Side-chain choices for a nanobody against phosphinothricin N-acetyltransferase

This site on phosphinothricin N-acetyltransferase poses a mixed chemical problem. Its helices, loops and strands place charged groups and backbone amides beside prolines, leucine and aromatic rings, so a binder must cover nonpolar surface while leaving polar groups with partners.

Target sequence: MPGTAEVQVRPGVEEDLKPLTDLYNHYVRETPITFDTEPFTPEERRPWLLSHPEDGPYRLRVATDAESQEILGYATSSPYRAKPAYATSVETTVYVAPGAGGRGIGSLLYASLFDALAAEDLHRAYAGIAQPNEASARLHARFGFRHVGTYREVGRKFGRYWDVAWYERPL

Starting nanobody sequence: QLQLVESGGGLVQAGGSLRLSCTASGSYDSWGWFRQGPGKEREFVAVIFLLTGRTYYVDSVKGRFTISRDNAKNTLYLQMNSLKSEDTAVYYCAAVSSGIGAETIYWGKGTRVTVSS

The predicted pose of the binder on its target:
């Protein structure tokens, strides 16, 4: 029956650059979920793709519809900061494609991501979530994140100010 | 503010070599080079990731270009050997610095490389 296709989660690959850039740009244009305000070209995002190799603490997991191969979302781990003392800390992100909500895509992505990170020399994961976003808060709670604090009105986008709630979990 | 200053561009015959330099002040996660040829969009050339030291290149320059850095001088290099006419472009140094909820790409002004046959 149409609409019952499986979801596959796999590492990101070269061919994902354009569709992942398109997905990210949707959030850049339409939401405060990212504080980037200008869309990127795929070439501008190539270093981002390359920063998530197949091995190590910085990963990219991509969810696809098994039948159509359509990108349904992605999740990453990235350096918290570019200093050696922070090397055991990562920031995690998750983005679900517009129209793919309600299929558990975020949970599949985070399950795959944290499984891949389990053998790495990591100690903490952090996530910043622009408010309001109850779906993201529920997802992070499900994966063992706890609220650390909320930065009030820390970003400005669309002519208004946005709070960012920070969450942490052990790795 | 992160400031990027490129140098080393010029006119060179095909088969020749040039070394581009970029100096920076500030912190960043990665440092790299892009180029924009006549009538084309800016394209990725090479990057080095500062935490891991990993380097990556676009296929068309692999084996001919080498990215490296000198920590003491806060300088990024692009050694360009066996230059071809299709390498003619303005070359831009770029640095990526991550912040809360955003990535910022800082661009240099560019340095022109012209490869004559």
């Amino acid at each position: 029956m149409p609409g019952t296709a499986e979801v596959q989660v796999r590492p990101g690959v070269e061919e994902d650059l354009k569709p992942l850039t398109d997905l990210y740009n949707h959030y850049v244009r339409e939401t405060p979920i990212t504080f980037d305000t200008e869309p990127f070209t795929p070439e501008e995002r190539r270093p981002w793709l390359l920063s998530h190799p197949e091995d190590g603490p910085y990963r990219l997991r991509v969810a696809t519809d098994a039948e159509s191969q359509e990108i349904l979302g992605y999740a990453t781990s990235s350096p918290y900061r570019a200093k050696p003392a922070y090397a055991t800390s990562v920031e995690t992100t998750v983005y679900v494609a517009p129209g793919a909500g309600g299929r558990g895509i975020g949970s599949l992505l985070y399950a795959s991501l944290f499984d891949a990170l389990a053998a790495e020399d990591l100690h903490r994961a952090y996530a910043g979530i622009a408010q309001p976003n109850e779906a993201s808060a529920r997802l992070h709670a499900r994966f063992g994140f706890r609220h650390v604090g909320t930065y009030r009105e820390v970003g400005r986008k669309f002519g208004r100010y946005w709070d960012v709630a920070w969450y942490e979990r052990p790795l | 503010q992160l400031q990027l200053v490129e140098s080393g561009g010029g006119l060179v015959q095909a088969g020749g070599s040039l070394r581009l330099s970029c100096t920076a002040s500030g912190s960043y996660d990665s440092w790299g080079w892009f180029r924009q040829g006549p009538g084309k969009e800016r394209e990725f050339v090479a990057v080095i990731f500062l935490l891991t030291g990993r380097t990556y290149y676009v296929d068309s320059v692999k084996g001919r270009f080498t990215i490296s850095r000198d920590n003491a001088k806060n300088t990024l290099y692009l050694q360009m050997n066996s230059l071809k006419s299709e390498d003619t472009a303005v070359y831009y140094c770029a640095a990526v610095s991550s912040g809360i909820g955003a990535e910022t790409i800082y661009w240099g002004k560019g340095t022109r490389v012209t490869v004559s046959s």

All structures and binding outcomes here are computed, and none is measured. Numbering runs sequentially along each chain rather than following an antibody scheme.

In the starting model, binder Phe34, Phe44, Phe49 and Tyr56 lie against the target's helical stretch from Glu43 to Ser51, while binder residues 100 to 103 reach toward the target's Thr34 to Asp36 loop and nearby strands. Each round edits the baseline, meaning the best design so far.

Round 1. Problem: How does the binder fare with Tyr56Phe? Solution: Computed binding goes down, and the starting design remains the baseline. Either ring rests against target Leu50, so the contacts do not explain the cost of removing the hydroxyl.

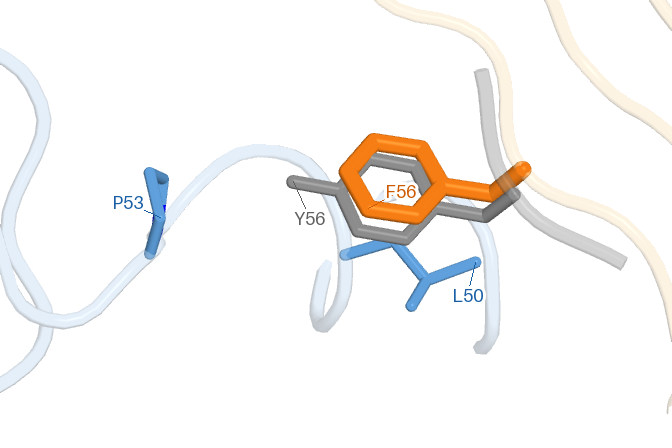
Tyr56Phe is shown with the old side chain in gray, the new one in orange, and target Leu50 and Pro53 in blue. Here and below, any dashes link polar atoms that lie close in one sampled model; only those that persist from model to model count as bonds in the text.

Round 2. Problem: What follows from Tyr56Arg/Ile100Val? Solution: The pair is predicted to be severely damaging and is dropped. In the baseline, binder Tyr56 touches target Leu50, and binder Ile100 lies against target Tyr151 and Trp166. The variant cannot be placed reliably, so its contacts are unknown. Adding charge at one nonpolar contact and shortening another could both hurt.

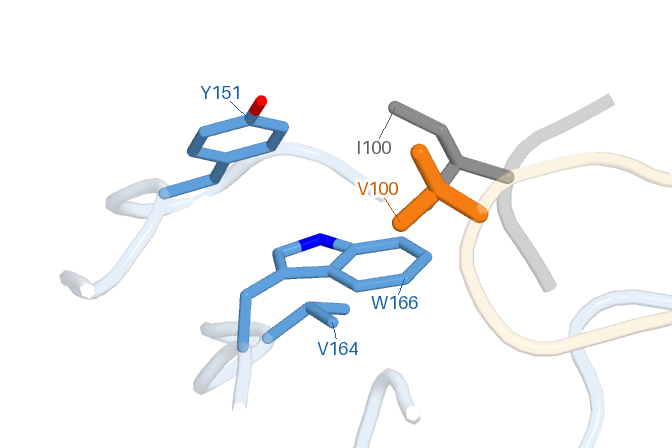
Ile100Val is shown with target Tyr151, Val164 and Trp166.

Round 3. Problem: What does Asp29Lys/Gly101Glu do? Solution: It is computed to be unfavorable, so the baseline stands. Binder Gly101 forms backbone hydrogen bonds with target Thr34 and Phe35, whereas glutamate finds no lasting contact. Binder Glu103 also loses its salt bridge to target Arg45. Position 29 only trades a glancing contact with target Ala82 for one with Pro79, making the glutamate the likelier cause, though it is not tested alone.

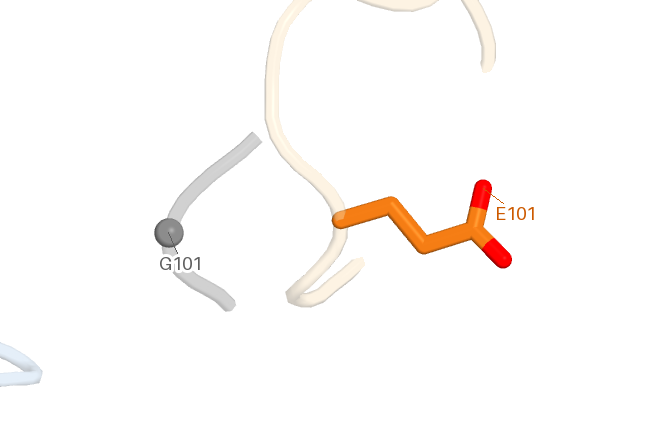
Gly101Glu is shown with the old binder overlaid on the new pose.

Round 4. Problem: What is the effect of Ile100Thr? Solution: Computed binding goes down, and isoleucine stays. Threonine retains target Trp166 but exchanges Tyr151 for Val164. The backbones of binder residues 100 and 101 gain hydrogen bonds to target Glu91, while the bond from binder Gly101 to target Phe35 disappears. The new polar contacts apparently cannot replace the larger nonpolar side chain and the original backbone pairing.

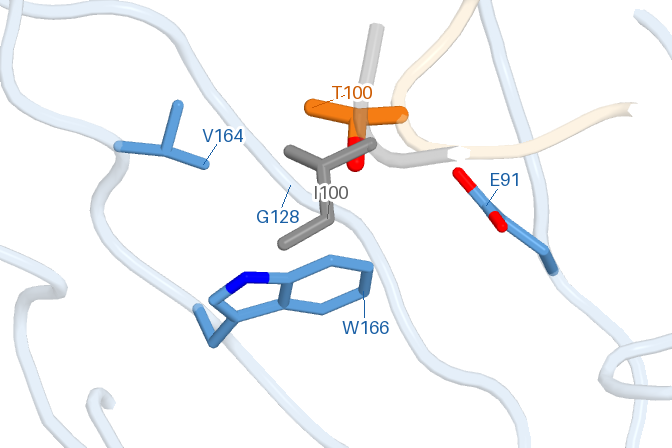
Ile100Thr is shown near target Glu91, Val164 and Trp166, with the old binder overlaid on the new pose.

Round 5. Problem: How does Ser98Arg compare with the baseline? Solution: Computed binding goes up, and the edit is carried forward. Serine has no stable partner, but arginine lies along target Pro79 and hydrogen-bonds to its backbone. A long side chain tipped with hydrogen-bond donors plausibly spans a gap that serine cannot.

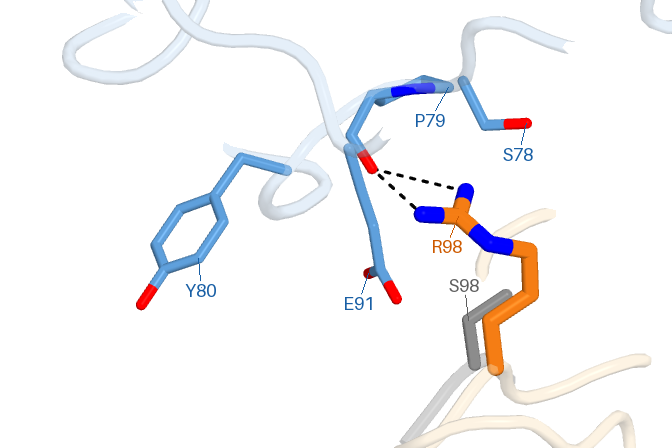
Ser98Arg is shown with target Ser78, Pro79, Tyr80 and Glu91.

Round 6. Problem: What happens with Leu51Asp? Solution: The edit is computed to be strongly unfavorable, so leucine remains. Leucine nestles against target Tyr58, Pro79 and Lys83, while aspartate holds no steady contact. Despite the lysine, this patch seems to call for hydrocarbon, probably because a short carboxylate is costly to remove from water.

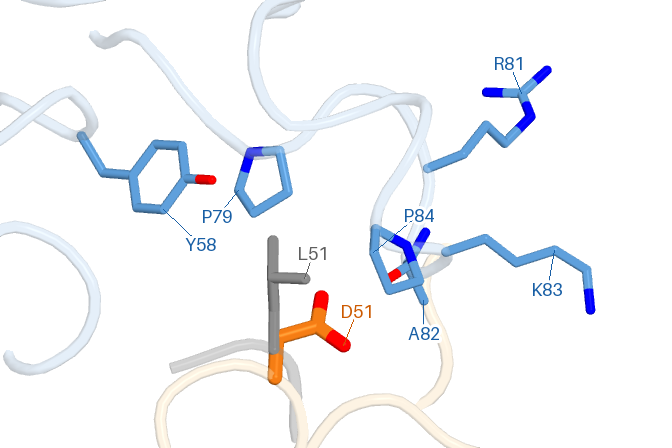
Leu51Asp is shown with target Tyr58, Pro79, Ala82 and Lys83.

Round 7. Problem: Where does Leu50Ala/Gly101Leu rank? Solution: It is predicted to be advantageous, and both edits join the baseline. Binder Leu101 preserves glycine's backbone hydrogen bonds and adds packing against target Thr34, Phe35, Gly128, Ala130 and Val164. Binder position 50 goes from no steady contact to grazing target Ala82, and binder Arg98 loses its packing against target Pro79. Filling the space beside position 101 is the likely benefit, although the two edits are not separated.

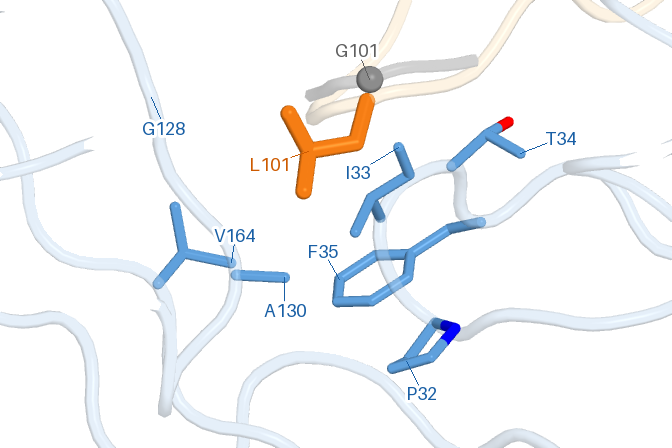
Gly101Leu is shown among target Thr34, Phe35, Gly128, Ala130 and Val164.

Round 8. Problem: What comes of Phe49Thr/Thr52Leu? Solution: Computed binding goes down sharply, and neither edit is kept. Binder Phe49 spans target Pro47, Leu50 and Ser51, of which threonine reaches only Ser51. Position 52 touches target Tyr58 either way, and binder Tyr56 gains a hydrogen bond to the target Leu50 backbone. Losing the broad ring over the helix probably dominates, but Thr52Leu may contribute.

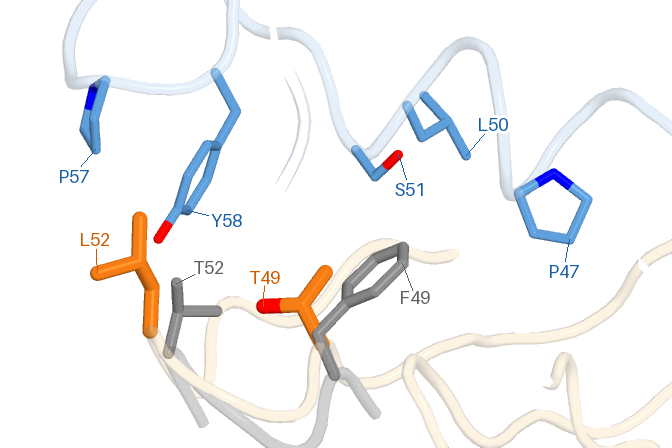
Phe49Thr/Thr52Leu is shown with target Pro47, Leu50, Ser51 and Tyr58.

Round 9. Problem: How does the design respond to Asp29Tyr/Tyr56Ile? Solution: The pair is predicted to be tolerated, with no clear gain, so the baseline is unchanged. Where aspartate only brushes target Ala82, binder Tyr29 meets target Pro79, Arg81 and Ala82 and hydrogen-bonds to the Tyr80 backbone. Binder Ile56 still touches target Leu50. Binder Arg54 trades its salt bridge with target Asp55 for a hydrogen bond to the target Leu50 backbone, and binder Thr52 leaves target Tyr58. These gains and losses may cancel.

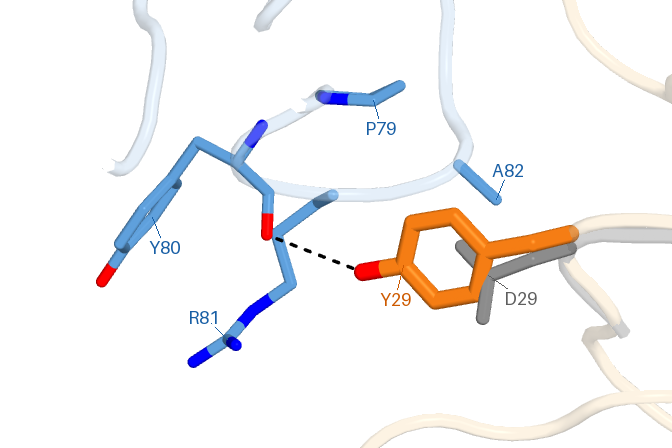
Asp29Tyr is shown beside target Pro79, Tyr80, Arg81 and Ala82.

Round 10. Problem: What results from Arg54Met/Arg98Tyr? Solution: Computed binding stays about level, and both arginines are retained. Binder Arg54 pairs with target Asp55, while binder Arg98 bonds to the target Pro79 backbone and, in this baseline, pairs with target Glu91. Methionine has no settled contact, and tyrosine only skims target Trp48. The contacts do not explain why losing two salt bridges costs so little.

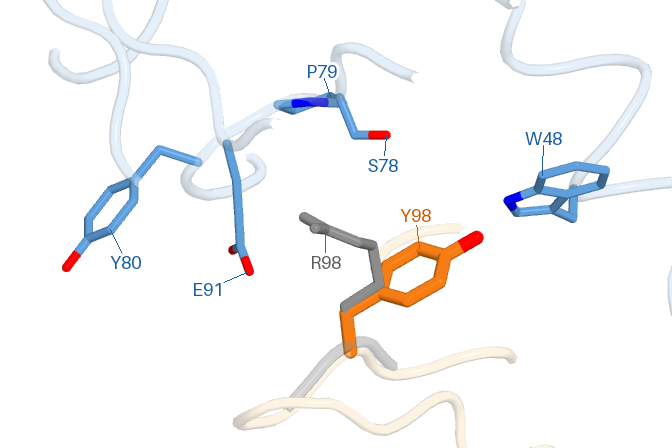
Arg98Tyr is shown with target Trp48, Pro79 and Glu91.

Round 11. Problem: How does Ser30Tyr/Tyr56Phe fare? Solution: It is computed to be roughly neutral and is not adopted. Binder Tyr30 rests on target Pro47, which serine hardly reaches, and position 56 keeps target Leu50. Binder Thr52 loses target Tyr58, and binder Arg54 loses its salt bridge. Tyr30 may offset the cost of Tyr56Phe seen in round 1, although the baseline has changed since then.

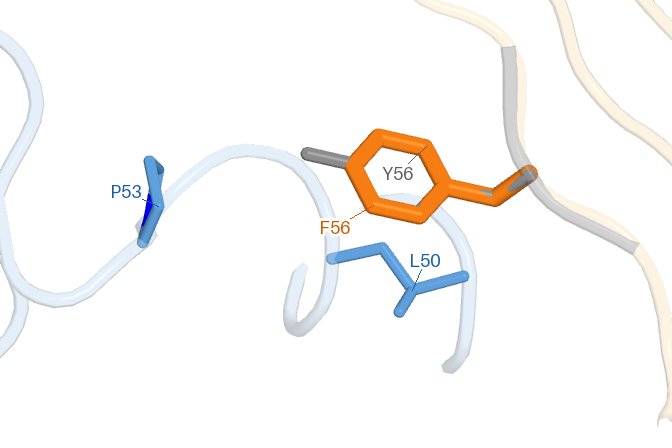
Tyr56Phe is shown next to target Leu50 and Pro53.

Round 12. Problem: What is the outcome of Ser97Val/Glu103Tyr? Solution: The pair is computed to be favorable and enters the baseline. Binder Tyr103 gives up glutamate's salt bridge with target Arg45 but keeps the backbone hydrogen bond to target Asp36. It also settles against target Phe40, Arg45 and Trp48 and hydrogen-bonds to the Trp48 backbone. Binder Ala102 loses contact with target Phe35. Neither residue at 97 steadily touches the target, so the ring is the probable source of the gain, though valine could help indirectly.

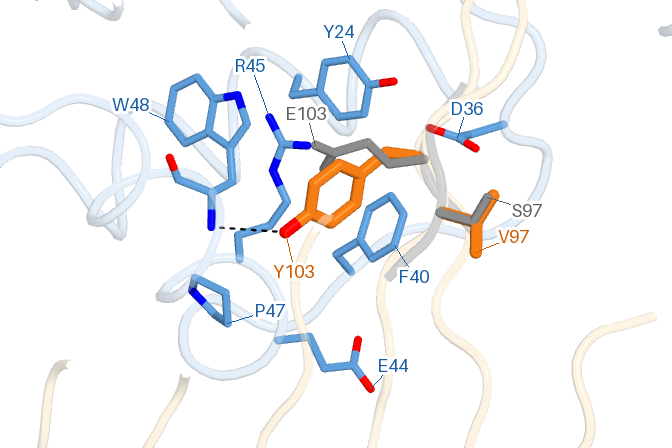
Ser97Val/Glu103Tyr is shown with target Asp36, Phe40, Arg45 and Trp48.

Round 13. Problem: What does Leu101Tyr/Ile105Tyr do? Solution: It is predicted to be highly damaging and is discarded. Binder Tyr101 adds target Ile33 and Ile129 and bonds to the Gly128 and Ala130 backbones, but loses the hydrogen bond to Thr34. Binder Tyr105 keeps isoleucine's contacts with target Phe40 and Glu44 and adds a bond to the Glu44 backbone. Among other shifts, binder Tyr103 loses target Phe40 and Arg45, and binder Leu51 loses target Pro84. The two larger side chains may be displacing their neighbors.

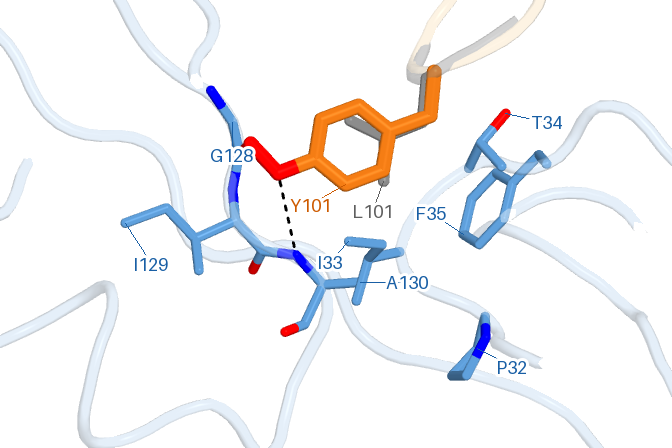
Leu101Tyr is shown among target Ile33, Thr34, Phe35, Gly128, Ile129 and Ala130.

Round 14. Problem: What about Leu101Phe alone? Solution: Computed binding goes down, so leucine is kept. Phenylalanine preserves leucine's contacts and adds target Ile33 and Ile129, but binder Ile100 loses target Val164. The rigid ring may fit less comfortably than leucine even though it touches more of the target.

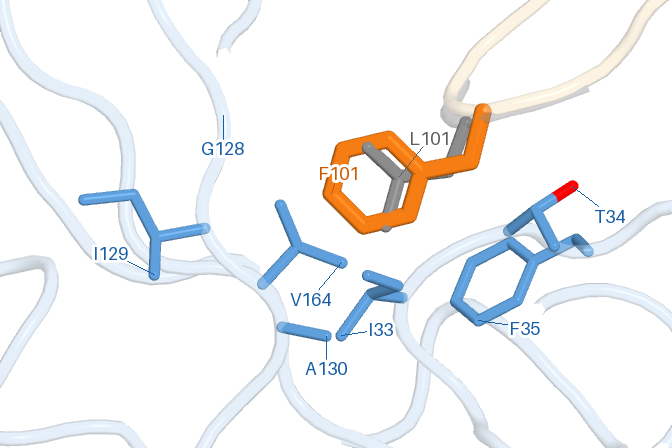
Leu101Phe is shown with target Ile33, Phe35, Ile129 and Val164.

Round 15. Problem: Where does Ser30Val rank? Solution: It is computed to be unfavorable, and serine stays. Both side chains merely graze target Pro47, and binder Val47 gains a contact with that same proline. Nothing in these contacts accounts for the decline.

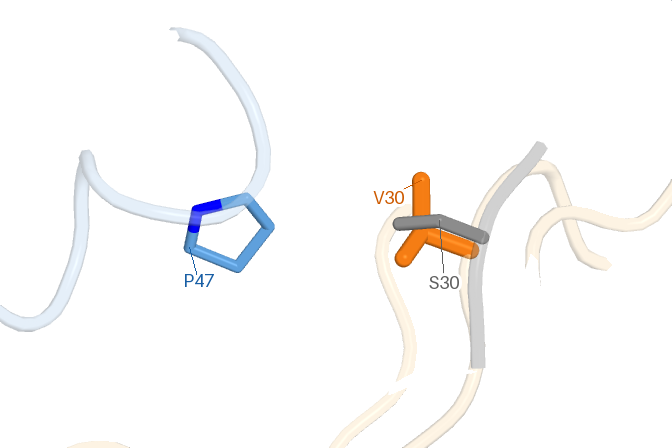
Ser30Val is shown beside target Pro47.

Round 16. Problem: What follows from Asp29Asn/Leu51Gly? Solution: The pair is predicted to be damaging, and the baseline holds. Binder Leu51 covers target Pro79, Ala82, Lys83 and Pro84, all of which glycine gives up. Position 29 loses its faint touch on target Ala82, and binder Arg98 loses its bond to target Pro79, though binder Ala102 regains target Phe35. Together with round 6, this suggests that the missing leucine matters most.

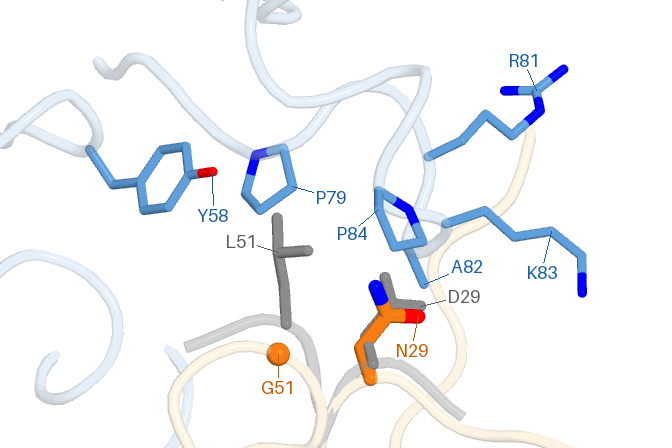
Asp29Asn/Leu51Gly is shown with target Pro79, Ala82, Lys83 and Pro84.

The best design overall is that of round 12, which carries Leu50Ala/Ser97Val/Ser98Arg/Gly101Leu/Glu103Tyr. Its computed binding ranks far above that of the start, and its interface is predicted with confidence.

Final nanobody sequence: QLQLVESGGGLVQAGGSLRLSCTASGSYDSWGWFRQGPGKEREFVAVIFALTGRTYYVDSVKGRFTISRDNAKNTLYLQMNSLKSEDTAVYYCAAVVRGILAYTIYWGKGTRVTVSS

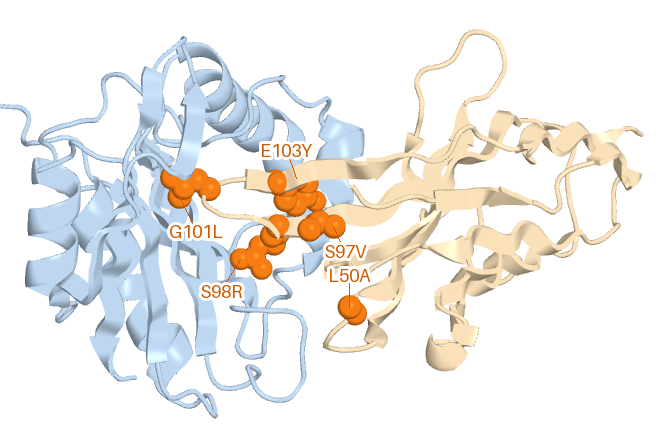
The whole final complex is shown with the target in pale blue, the binder in pale orange, and side chains that differ from the start as orange spheres.

For this target, the predictions favor well-fitted nonpolar side chains around a backbone pairing with target Thr34 to Asp36. They favor an aromatic ring at binder position 49 over the helix, leucine at 51 against the target's Pro79 to Pro84 loop, and isoleucine at 100 against target Tyr151 and Trp166. Leucine at 101 and tyrosine at 103 complete the packing, although their gains, like the evidence at 49, come from paired edits. Binder Phe34, Phe44 and Trp107 also line the helix but are never varied.

Arginine is preferred to serine at binder position 98, though its salt bridge and that of binder Arg54 appear dispensable, and tyrosine remains the safest choice at 56. The predictions argue against aspartate or glycine at 51, threonine at 49 or 100, valine at 30, and glutamate or an aromatic ring at 101, even where that ring adds contacts.